Engineer: The target is an M15 family metallopeptidase from an Armatimonadota bacterium.

Target sequence: MSASKAGLDPEFVKKLNRFEEALAKQDIKVVMTCGYRSLEEQNKLYAKGRTAPGSIVTNARGGYSWHNWGLAADYAFIINGKVTWNGPWDIFGKVAASCGLEWGGGWKKFKDRPHVQWTKGQTLAQMRAAKRARQ

Starting minibinder: QEVEVEDFLRAAELFERFKEQMTRYEARNRVELTEYELYQRFRRFLRQKMPHLSDAEIDFLISLYFH

Predicted complex (target, then binder):
Amino acid sequence: MSASKAGLDPEFVKKLNRFEEALAKQDIKVVMTCGYRSLEEQNKLYAKGRTAPGSIVTNARGGYSWHNWGLAADYAFIINGKVTWNGPWDIFGKVAASCGLEWGGGWKKFKDRPHVQWTKGQTLAQMRAAKRARQ
Amino acid sequence: QEVEVEDFLRAAELFERFKEQMTRYEARNRVELTEYELYQRFRRFLRQKMPHLSDAEIDFLISLYFH
């Protein structure tokens, strides 16, 4: 059982389920470590090392991460009964792409190997603008 | 660094309960805990609930959730 998929876009969940099944067919087991993150939770993380004590852990304010829109998920591998980030990321990325997911490990800047997302051809700015129009 | 799957699953459940408890605490006391305060409280909470884990394992679990 992976971490909760609550708060994620339903079509994204279907893609994530297919992704997890495709990895399993290659004997690669994974577990979701982070899915939906609220705007408030994201802003609390952003404040760290800036207006709040601690180290900087993110450069994204609320609404500037696909996790805030339920369109991103982070994973870890399960290898020999243990959860680890030390695993076959190249295969992970290829399988993600085959399922219509964007893989953060393939980015040229700010690589994020645990991260997959589905933008639907939109930008974060478009997502924020749409939210403001509904308020 | 790595952790047993059982420990990861247990910690994930504890993390969700911890977040609910902190939301109630902040509302009841009309405060907004900083991320550092939440991190330190969660770290202590995990140590209390999972005393068999090393400090390195606890820190790895927290990093998985705050990635």
């Amino acid at each position: 059982m992976s971490a909760s998929k609550a708060g994620l876009d339903p079509e994204f969940v279907k893609k994530l389920n297919r992704f997890e099944e495709a990895l399993a067919k290659q004997d690669i087991k994974v577990v979701m470590t982070c899915g939906y993150r609220s705007l408030e939770e994201q802003n609390k993380l952003y404040a760290k090392g800036r207006t709040a004590p601690g180290s900087i852990v993110t450069n994204a304010r609320g609404g500037y991460s696909w996790h805030n829109w339920g369109l991103a998920a982070d994973y870890a591998f399960i290898i020999n009964g243990k959860v680890t980030w030390n695993g076959p990321w190249d295969i992970f990325g290829k399988v993600a792409a085959s399922c219509g997911l964007e893989w953060g490990g393939g980015w040229k800047k700010f690589k994020d190997r645990p991260h997959v997302q589905w933008t639907k051809g939109q930008t974060l700015a478009q997502m924020r603008a749409a939210k403001r129009a509904r308020q | 660094q790595e952790v047993e799957v059982e420990d990861f699953l247990r910690a994930a459940e504890l993390f969700e309960r911890f977040k609910e408890q902190m939301t109630r605490y902040e509302a009841r006391n009309r405060v907004e805990l900083t991320e550092y305060e939440l991190y330190q409280r969660f770290r202590r909470f995990l140590r209390q609930k999972m005393p068999h884990l090393s400090d390195a394992e606890i820190d790895f679990l927290i990093s998985l959730y705050f990635h």

Analyst: All structures and binding effects here are computed, not measured.

Engineer: The first step is E2D. What does shortening this binder loop residue do?

Analyst: Glu2 rests against the target's Lys82. The calculation rates the two designs about equally, so the start remains the running best. The binder adopts a different pose, with Asp2 hydrogen-bonding to target Thr84.

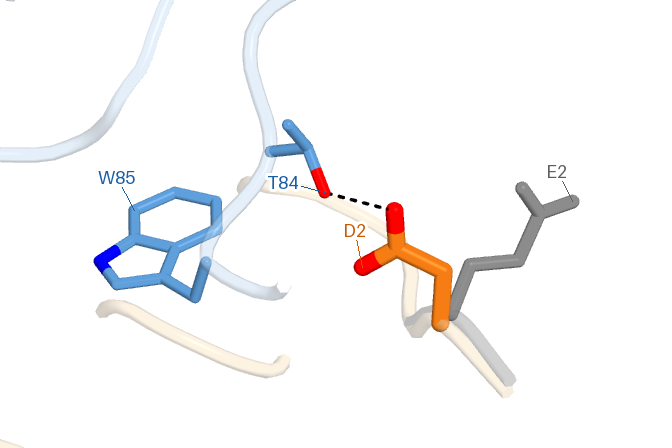
E2D near target Thr84 and Trp85, with the old binder laid onto the new pose, the old side chain gray, the new one orange and target residues blue. Each close-up shows one of several predicted models, with close polar atoms joined by dashes; only those that persist from model to model count as bonds in the text.

Engineer: What about F8L, in the binder's first helix?

Analyst: Phe8 lies against target Val31, Thr33 and Val83. Predicted affinity falls with leucine, and Phe8 stays. The variant cannot be placed reliably on the target, perhaps because a smaller side chain covers too little of this largely nonpolar patch.

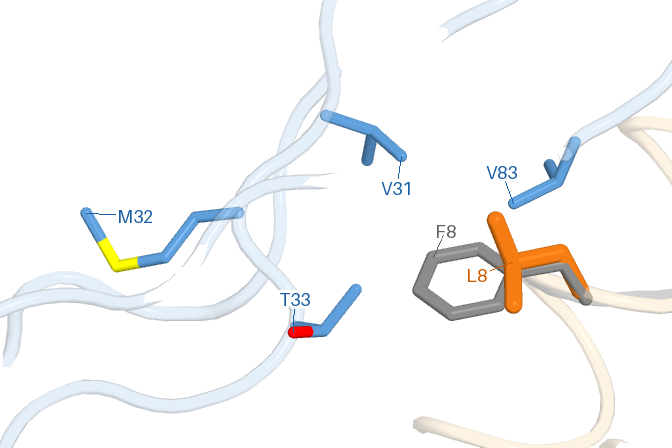
F8L laid onto the earlier pose, beside target Val31, Met32, Thr33 and Val83.

Engineer: E4D keeps the charge. How does it fare?

Analyst: Glu4, in the binder's opening loop, packs against target Lys82 and forms a salt bridge with it. The replacement is a predicted loss and is dropped. No dependable pose emerges, but aspartate is one methylene shorter and may not reach the lysine as well.

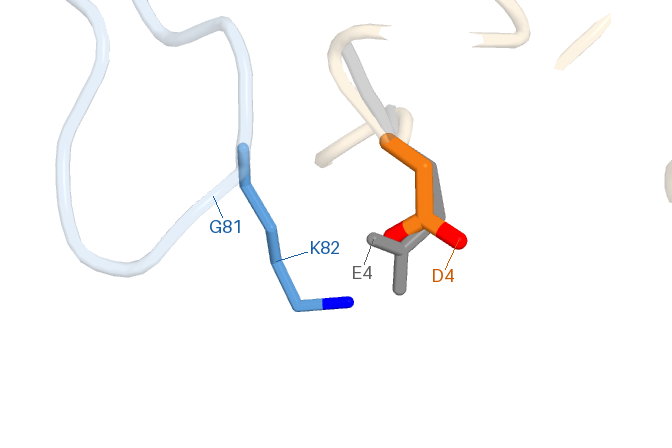
E4D superimposed on the earlier pose, near target Gly81 and Lys82.

Engineer: And F66W, in the binder's third helix?

Analyst: Phe66 contacts Leu45 on a target helix. Tryptophan is disfavored by the calculation, so phenylalanine stays. The binding pose is uncertain, leaving no contacts to explain the result.

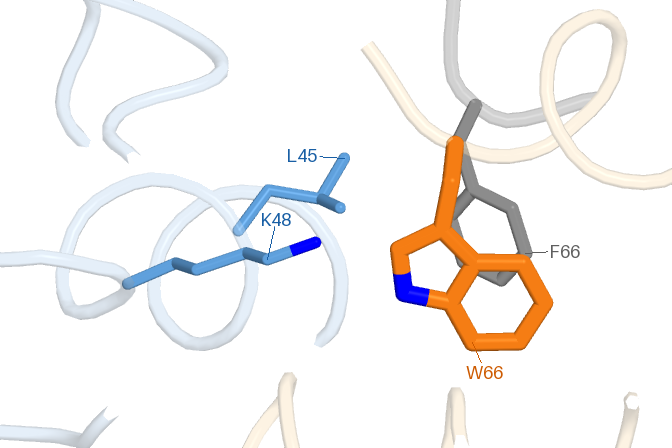
F66W laid onto the earlier pose, next to target Leu45 and Lys48.

Engineer: What happens with L64Y, on the same helix?

Analyst: Leu64 nestles against target Thr33 and Trp85. The variant is far inferior by the score and is set aside. It has no trustworthy pose. A long, rigid aromatic side chain may not fit the space that leucine occupies.

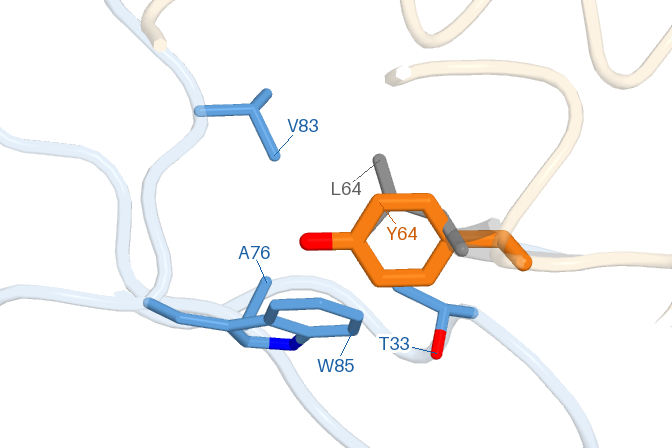
L64Y overlaid on the earlier pose, with target Thr33, Ala76, Val83 and Trp85.

Engineer: V3I adds one carbon in the opening loop. Does it matter?

Analyst: The binder's Val3 shares a backbone-to-backbone hydrogen bond with Val83 on a target strand. Predicted affinity is about level, and the start is still the running best. The pose changes and Ile3 has no consistent target contact, so the contacts do not explain the tie.

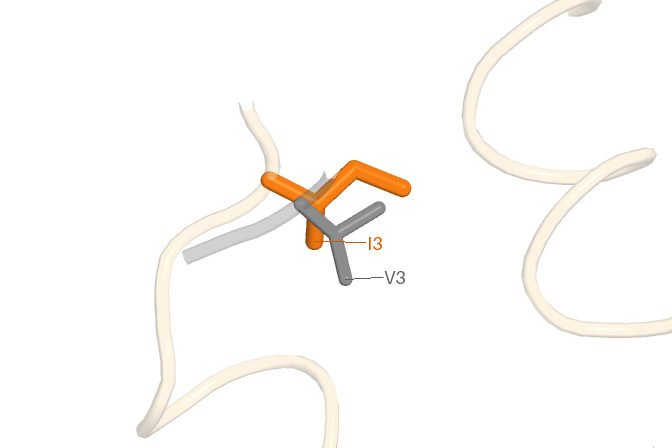
V3I, with the old binder laid onto the new pose and no target residue close enough to draw.

Engineer: What about Y39Q, in the binder's second helix?

Analyst: Tyr39 makes no lasting contact with the target. This replacement brings a large predicted gain and gives a new running best. Gln39 only grazes target Lys48, but contacts appear elsewhere: binder Glu16 meets target Met1, binder Lys19 forms a salt bridge with target Glu41, and binder Glu35 leans on target Lys44. Removing the bulky ring may let the helices settle more closely against the target.

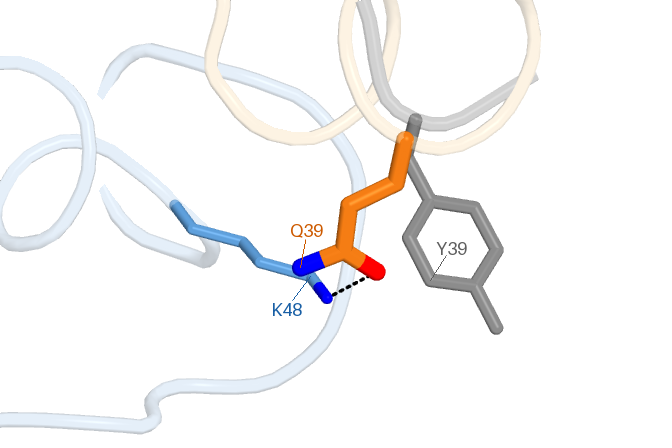
Y39Q beside target Lys48.

Engineer: With Gln39 carried forward, how does F60V compare?

Analyst: Phe60, in the binder's third helix, covers target Val83, Thr84 and Trp85. Predicted affinity falls sharply, so Phe60 is kept. The binder sits differently, and Val60 finds no stable partner. Valine is probably too short to replace a ring that spans three residues.

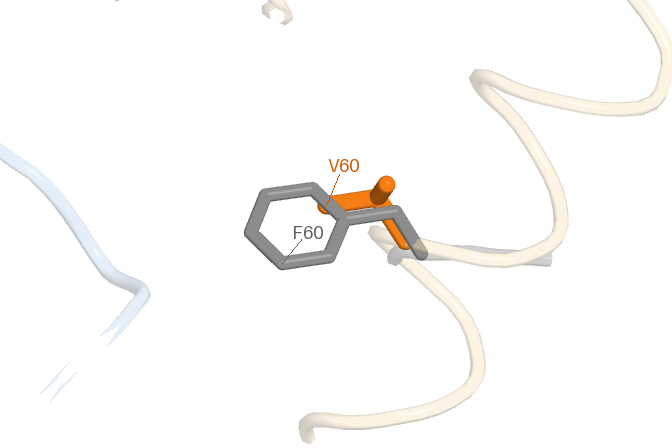
F60V, with the old binder superimposed on the new pose and no target residue within drawing range.

Engineer: The next step combines L64I and F66Y. What comes of it?

Analyst: In the running best, Leu64 contacts target Thr33 and Trp85, while Phe66 just brushes target Leu45. The pair is inferior by the score and is not kept. Ile64 retains both partners, and Tyr66 makes a backbone hydrogen bond to target Lys48. However, binder Glu16, Glu35 and Ser63 lose their packing against target Met1, Leu45 and Trp85, respectively. Those losses may account for the result, but neither replacement can be blamed alone.

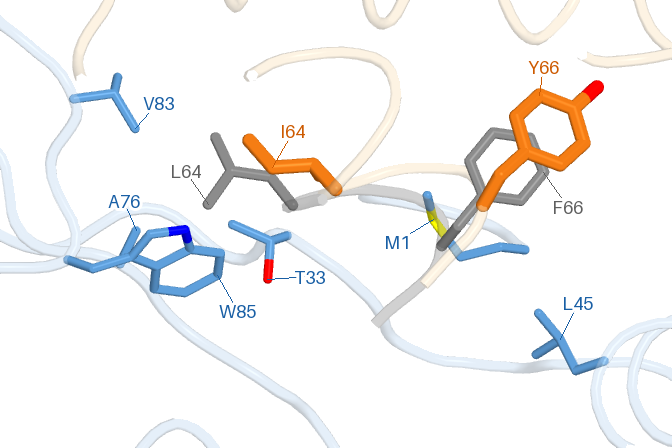
L64I and F66Y among target Met1, Thr33, Leu45, Ala76, Val83 and Trp85.

Engineer: What does reversing a charge with E2R do?

Analyst: Binder Glu2 still lies against target Lys82. Arginine produces a large predicted loss, so glutamate remains. The variant has no reliable placement. Repulsion from the lysine is a plausible cause, consistent with the earlier tolerance of aspartate.

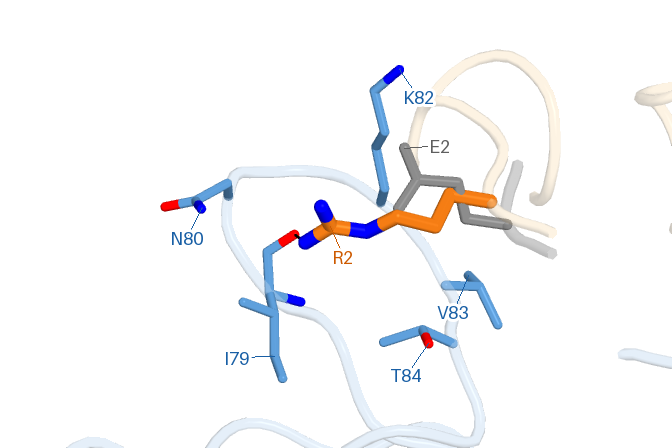
E2R near target Ile79, Asn80, Lys82, Val83 and Thr84.

Engineer: And S63P?

Analyst: Ser63, in the binder's third helix, touches target Trp85. The calculation strongly disfavors proline, and the running best stands. No convincing pose is found. Proline lacks the amide hydrogen needed for helical hydrogen bonding, so it probably distorts the stretch carrying the binder's Phe60 and Leu64.

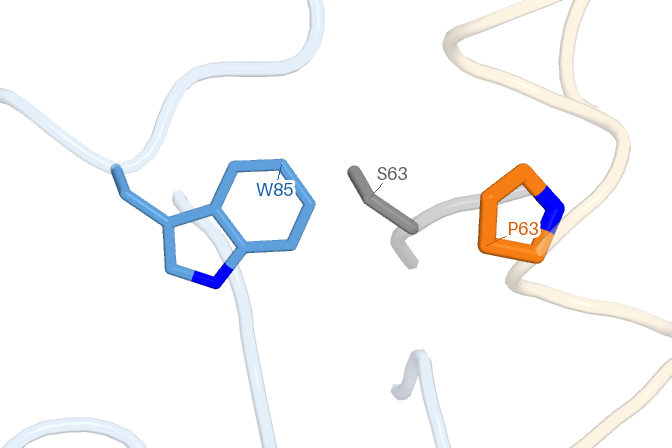
S63P next to target Trp85.

Engineer: How do V5L and Y65L do together?

Analyst: Val5, in the binder's first helix, contacts target Ile78, Gly81, Lys82 and Val83, with a hydrogen bond between its backbone and that of Gly81. Tyr65, in the third helix, rests on target Met1. The pair is superior by the score, and both replacements join the running best.

Leu5 keeps the hydrogen bond and packs against Ile78 and Val83, while Leu65 only skims target Met1, Ala3 and Thr33. Binder Glu16 loses its contact with Met1, and binder Phe60 loses Val83. Leucine may suit the hydrophobic strand residues, or removing the tyrosine may ease the fit, but this step cannot separate the two.

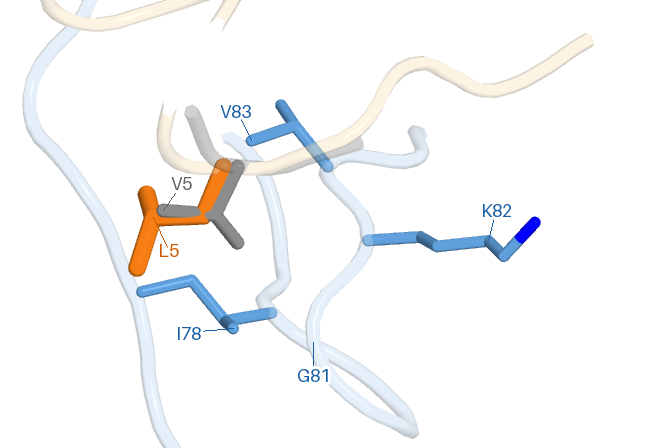
V5L with target Ile78, Gly81, Lys82 and Val83.

Engineer: What about E35M, in the second helix?

Analyst: Binder Glu35 lies along target Lys44 and Leu45. Predicted affinity rises, making this the running best. Met35 holds both contacts and adds target Lys48. Elsewhere, binder Glu16 gains a hydrogen bond to target Ser2 and binder Thr34 meets target Ala52, though the salt bridge from binder Lys19 to target Glu41 goes. Lysines have long hydrocarbon stems, so together with the leucine they probably offer a good surface for a flexible nonpolar side chain.

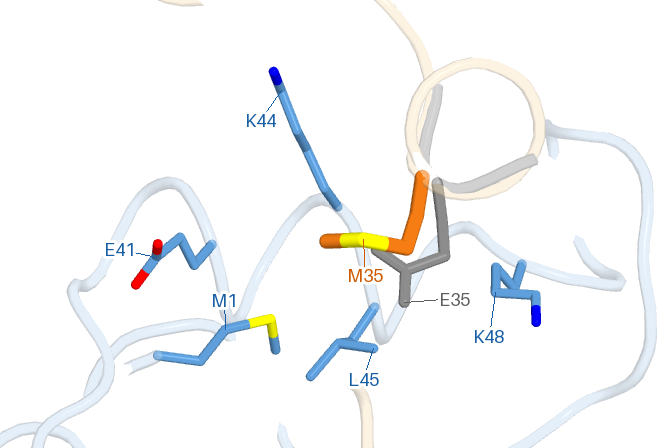
E35M among target Met1, Glu41, Lys44, Leu45 and Lys48.

Engineer: Building on that, what does L5T do?

Analyst: Binder Leu5 sits against target Ile78 and Val83 and bonds to the backbone of Gly81. The score hardly moves, so leucine stays. Thr5 keeps the backbone bond and the Val83 contact, loses Ile78, and adds a side-chain hydrogen bond to the Gly81 backbone. The new polar contact may offset the lost packing.

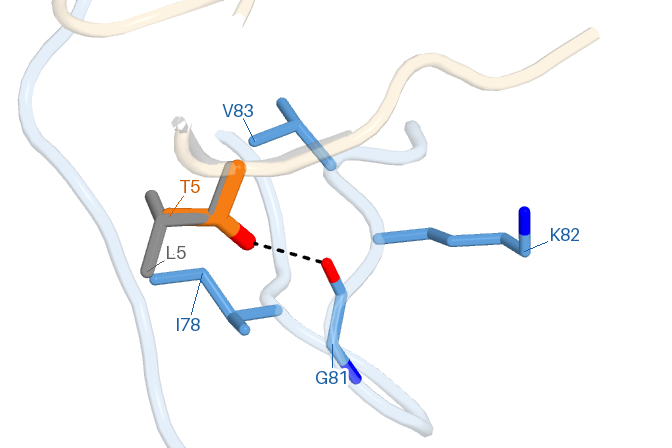
L5T beside target Ile78, Gly81, Lys82 and Val83.

Engineer: How does L64F compare?

Analyst: Binder Leu64 still contacts target Thr33 and Trp85. Phenylalanine is a large predicted loss and is rejected. Yet its ring touches more of the target, adding Ala76, Val83 and Thr84. Binder Lys19 regains its salt bridge with target Glu41, while binder Phe66 loses a contact with target Met1. Taken with the tyrosine result, this suggests that an aromatic ring crowds the site, and that extra contacts need not mean a better fit.

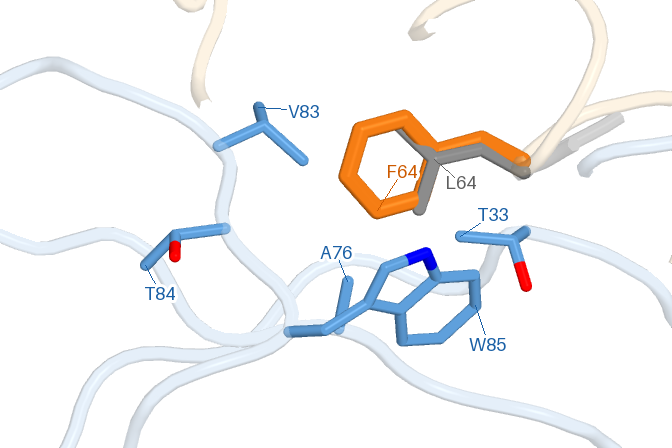
L64F surrounded by target Thr33, Ala76, Val83, Thr84 and Trp85.

Engineer: What if V3M is paired with F66W?

Analyst: Binder Val3 has its backbone hydrogen bond to target Val83, and binder Phe66 now rests on target Met1. The calculation shows no clear preference, so neither replacement is adopted. Met3 preserves the backbone bond. Trp66 packs against target Glu41 and Leu45 and hydrogen-bonds to Glu41.

Binder Lys19 pairs with that glutamate too, binder Phe60 regains target Val83, and binder Leu64 adds a backbone hydrogen bond to target Thr33, while binder Gln1 loses one to target Thr84. Since F66W alone is disfavored in the starting design, its effect seems to depend on the surrounding sequence.

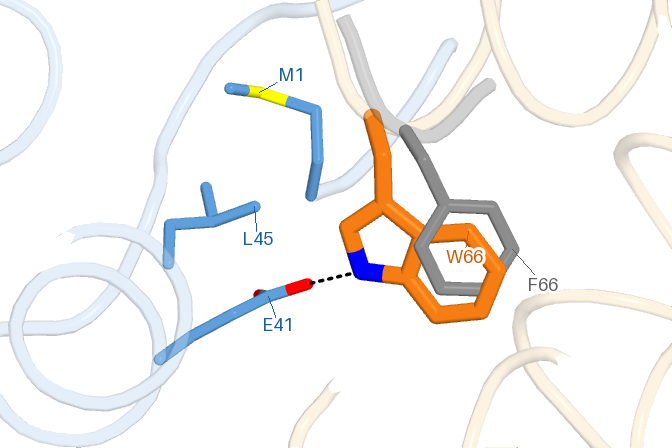
F66W near target Met1, Glu41 and Leu45.

Engineer: And E2T together with Y36D?

Analyst: Binder Glu2 contacts target Lys82, and Tyr36, in the binder's second helix, lies on Pro53 in a target loop. Predicted affinity is essentially unchanged, and the running best stands. Thr2 still meets Lys82, while Asp36 scarcely reaches Pro53. Binder Val3, Phe60 and Leu64 all gain packing against target Val83, and binder Gln1 loses its backbone bond to target Thr84. Position 2 apparently can do without a negative charge, although the two replacements could be offsetting each other.

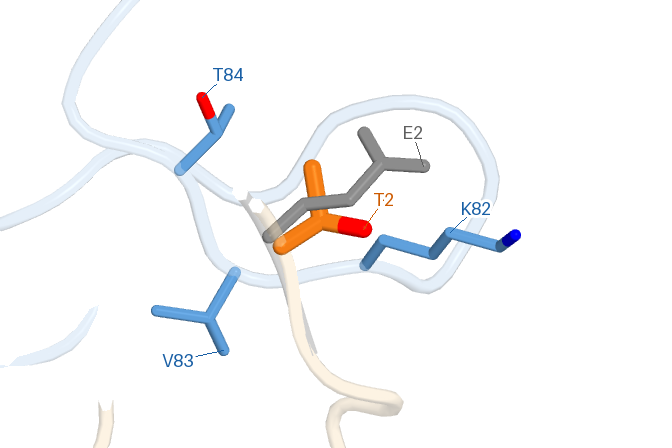
E2T with target Lys82, Val83 and Thr84.

Engineer: What does M35W do?

Analyst: Binder Met35 stretches across target Lys44, Leu45 and Lys48. Tryptophan is inferior by the score, so methionine is retained. Trp35 keeps the first two but trades Lys48 for target Glu41. The salt bridge from binder Lys19 to Glu41 returns, while binder Glu16 and Phe66 lose their contacts with target Ser2 and Met1, respectively. The rigid ring probably follows this helical surface less well than methionine does.

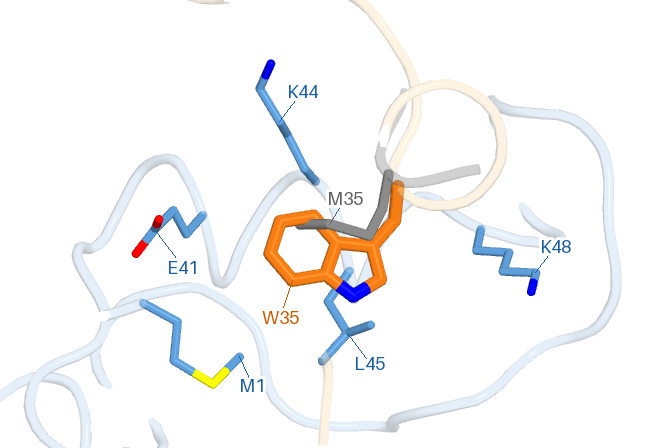
M35W among target Met1, Glu41, Lys44, Leu45 and Lys48.

Engineer: How about H67R, at the binder's C-terminus?

Analyst: His67 hydrogen-bonds to target Asp74 and Asp112, lies against Trp85 and Pro114, and makes a backbone hydrogen bond to Arg37. The two designs are about even by the score, so histidine stays. Arg67 keeps the packing and backbone bond and forms salt bridges with both aspartates. The cost of taking a charged group out of water may cancel the added attraction.

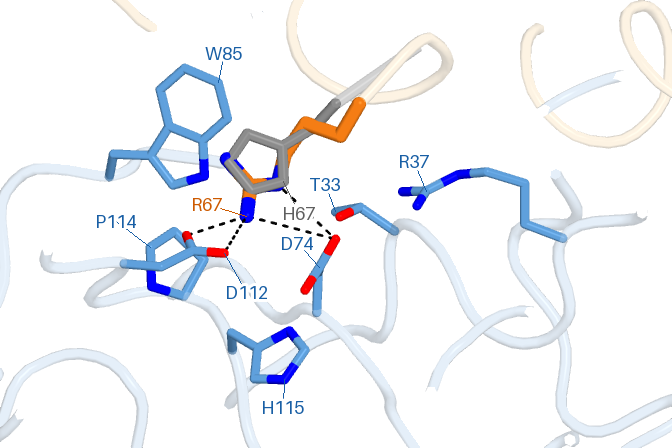
H67R with target residues including Arg37, Asp74, Trp85, Asp112 and Pro114.

Engineer: Which design is best overall?

Analyst: The one carrying Y39Q, V5L, Y65L and E35M. It is far superior to the start by the score, and its interface is predicted with confidence.

Final sequence: QEVELEDFLRAAELFERFKEQMTRYEARNRVELTMYELQQRFRRFLRQKMPHLSDAEIDFLISLLFH

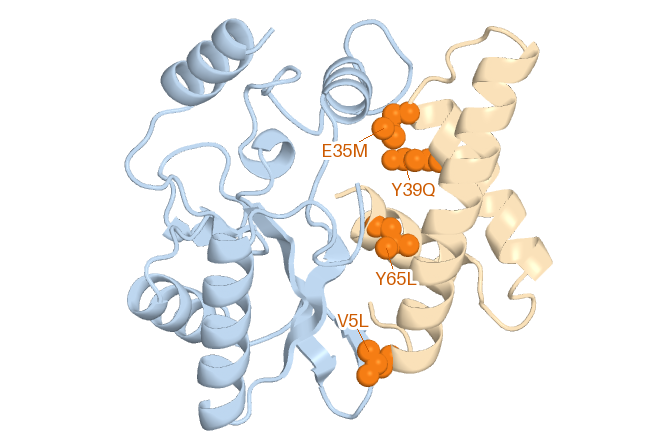
The whole final complex, with the target pale blue, the binder pale orange and side chains that differ from the start as orange spheres.

Engineer: So what does this target want from a binder?

Analyst: The predictions favor closely fitted hydrophobic side chains over the target's Val31, Thr33, Val83 and Trp85. That means phenylalanine at binder positions 8 and 60 and leucine at 64. Alongside them, binder positions 3 and 5 make backbone hydrogen bonds to target Val83 and Gly81 and allow some variety, with leucine and threonine about equal at 5. Binder Glu4 supplies a salt bridge to target Lys82.

Against the target's Lys44, Leu45 and Lys48, the calculation prefers flexible methionine at binder position 35 and glutamine over tyrosine at 39. In the final design, that glutamine hydrogen-bonds to Lys48. At binder position 67, either histidine or arginine suits the target's Asp74 and Asp112.

In the binder, the predictions argue against shrinking the rings at 8 and 60, shortening the acid at 4, or placing arginine at 2, tryptophan at 35, proline at 63 or an aromatic ring at 64.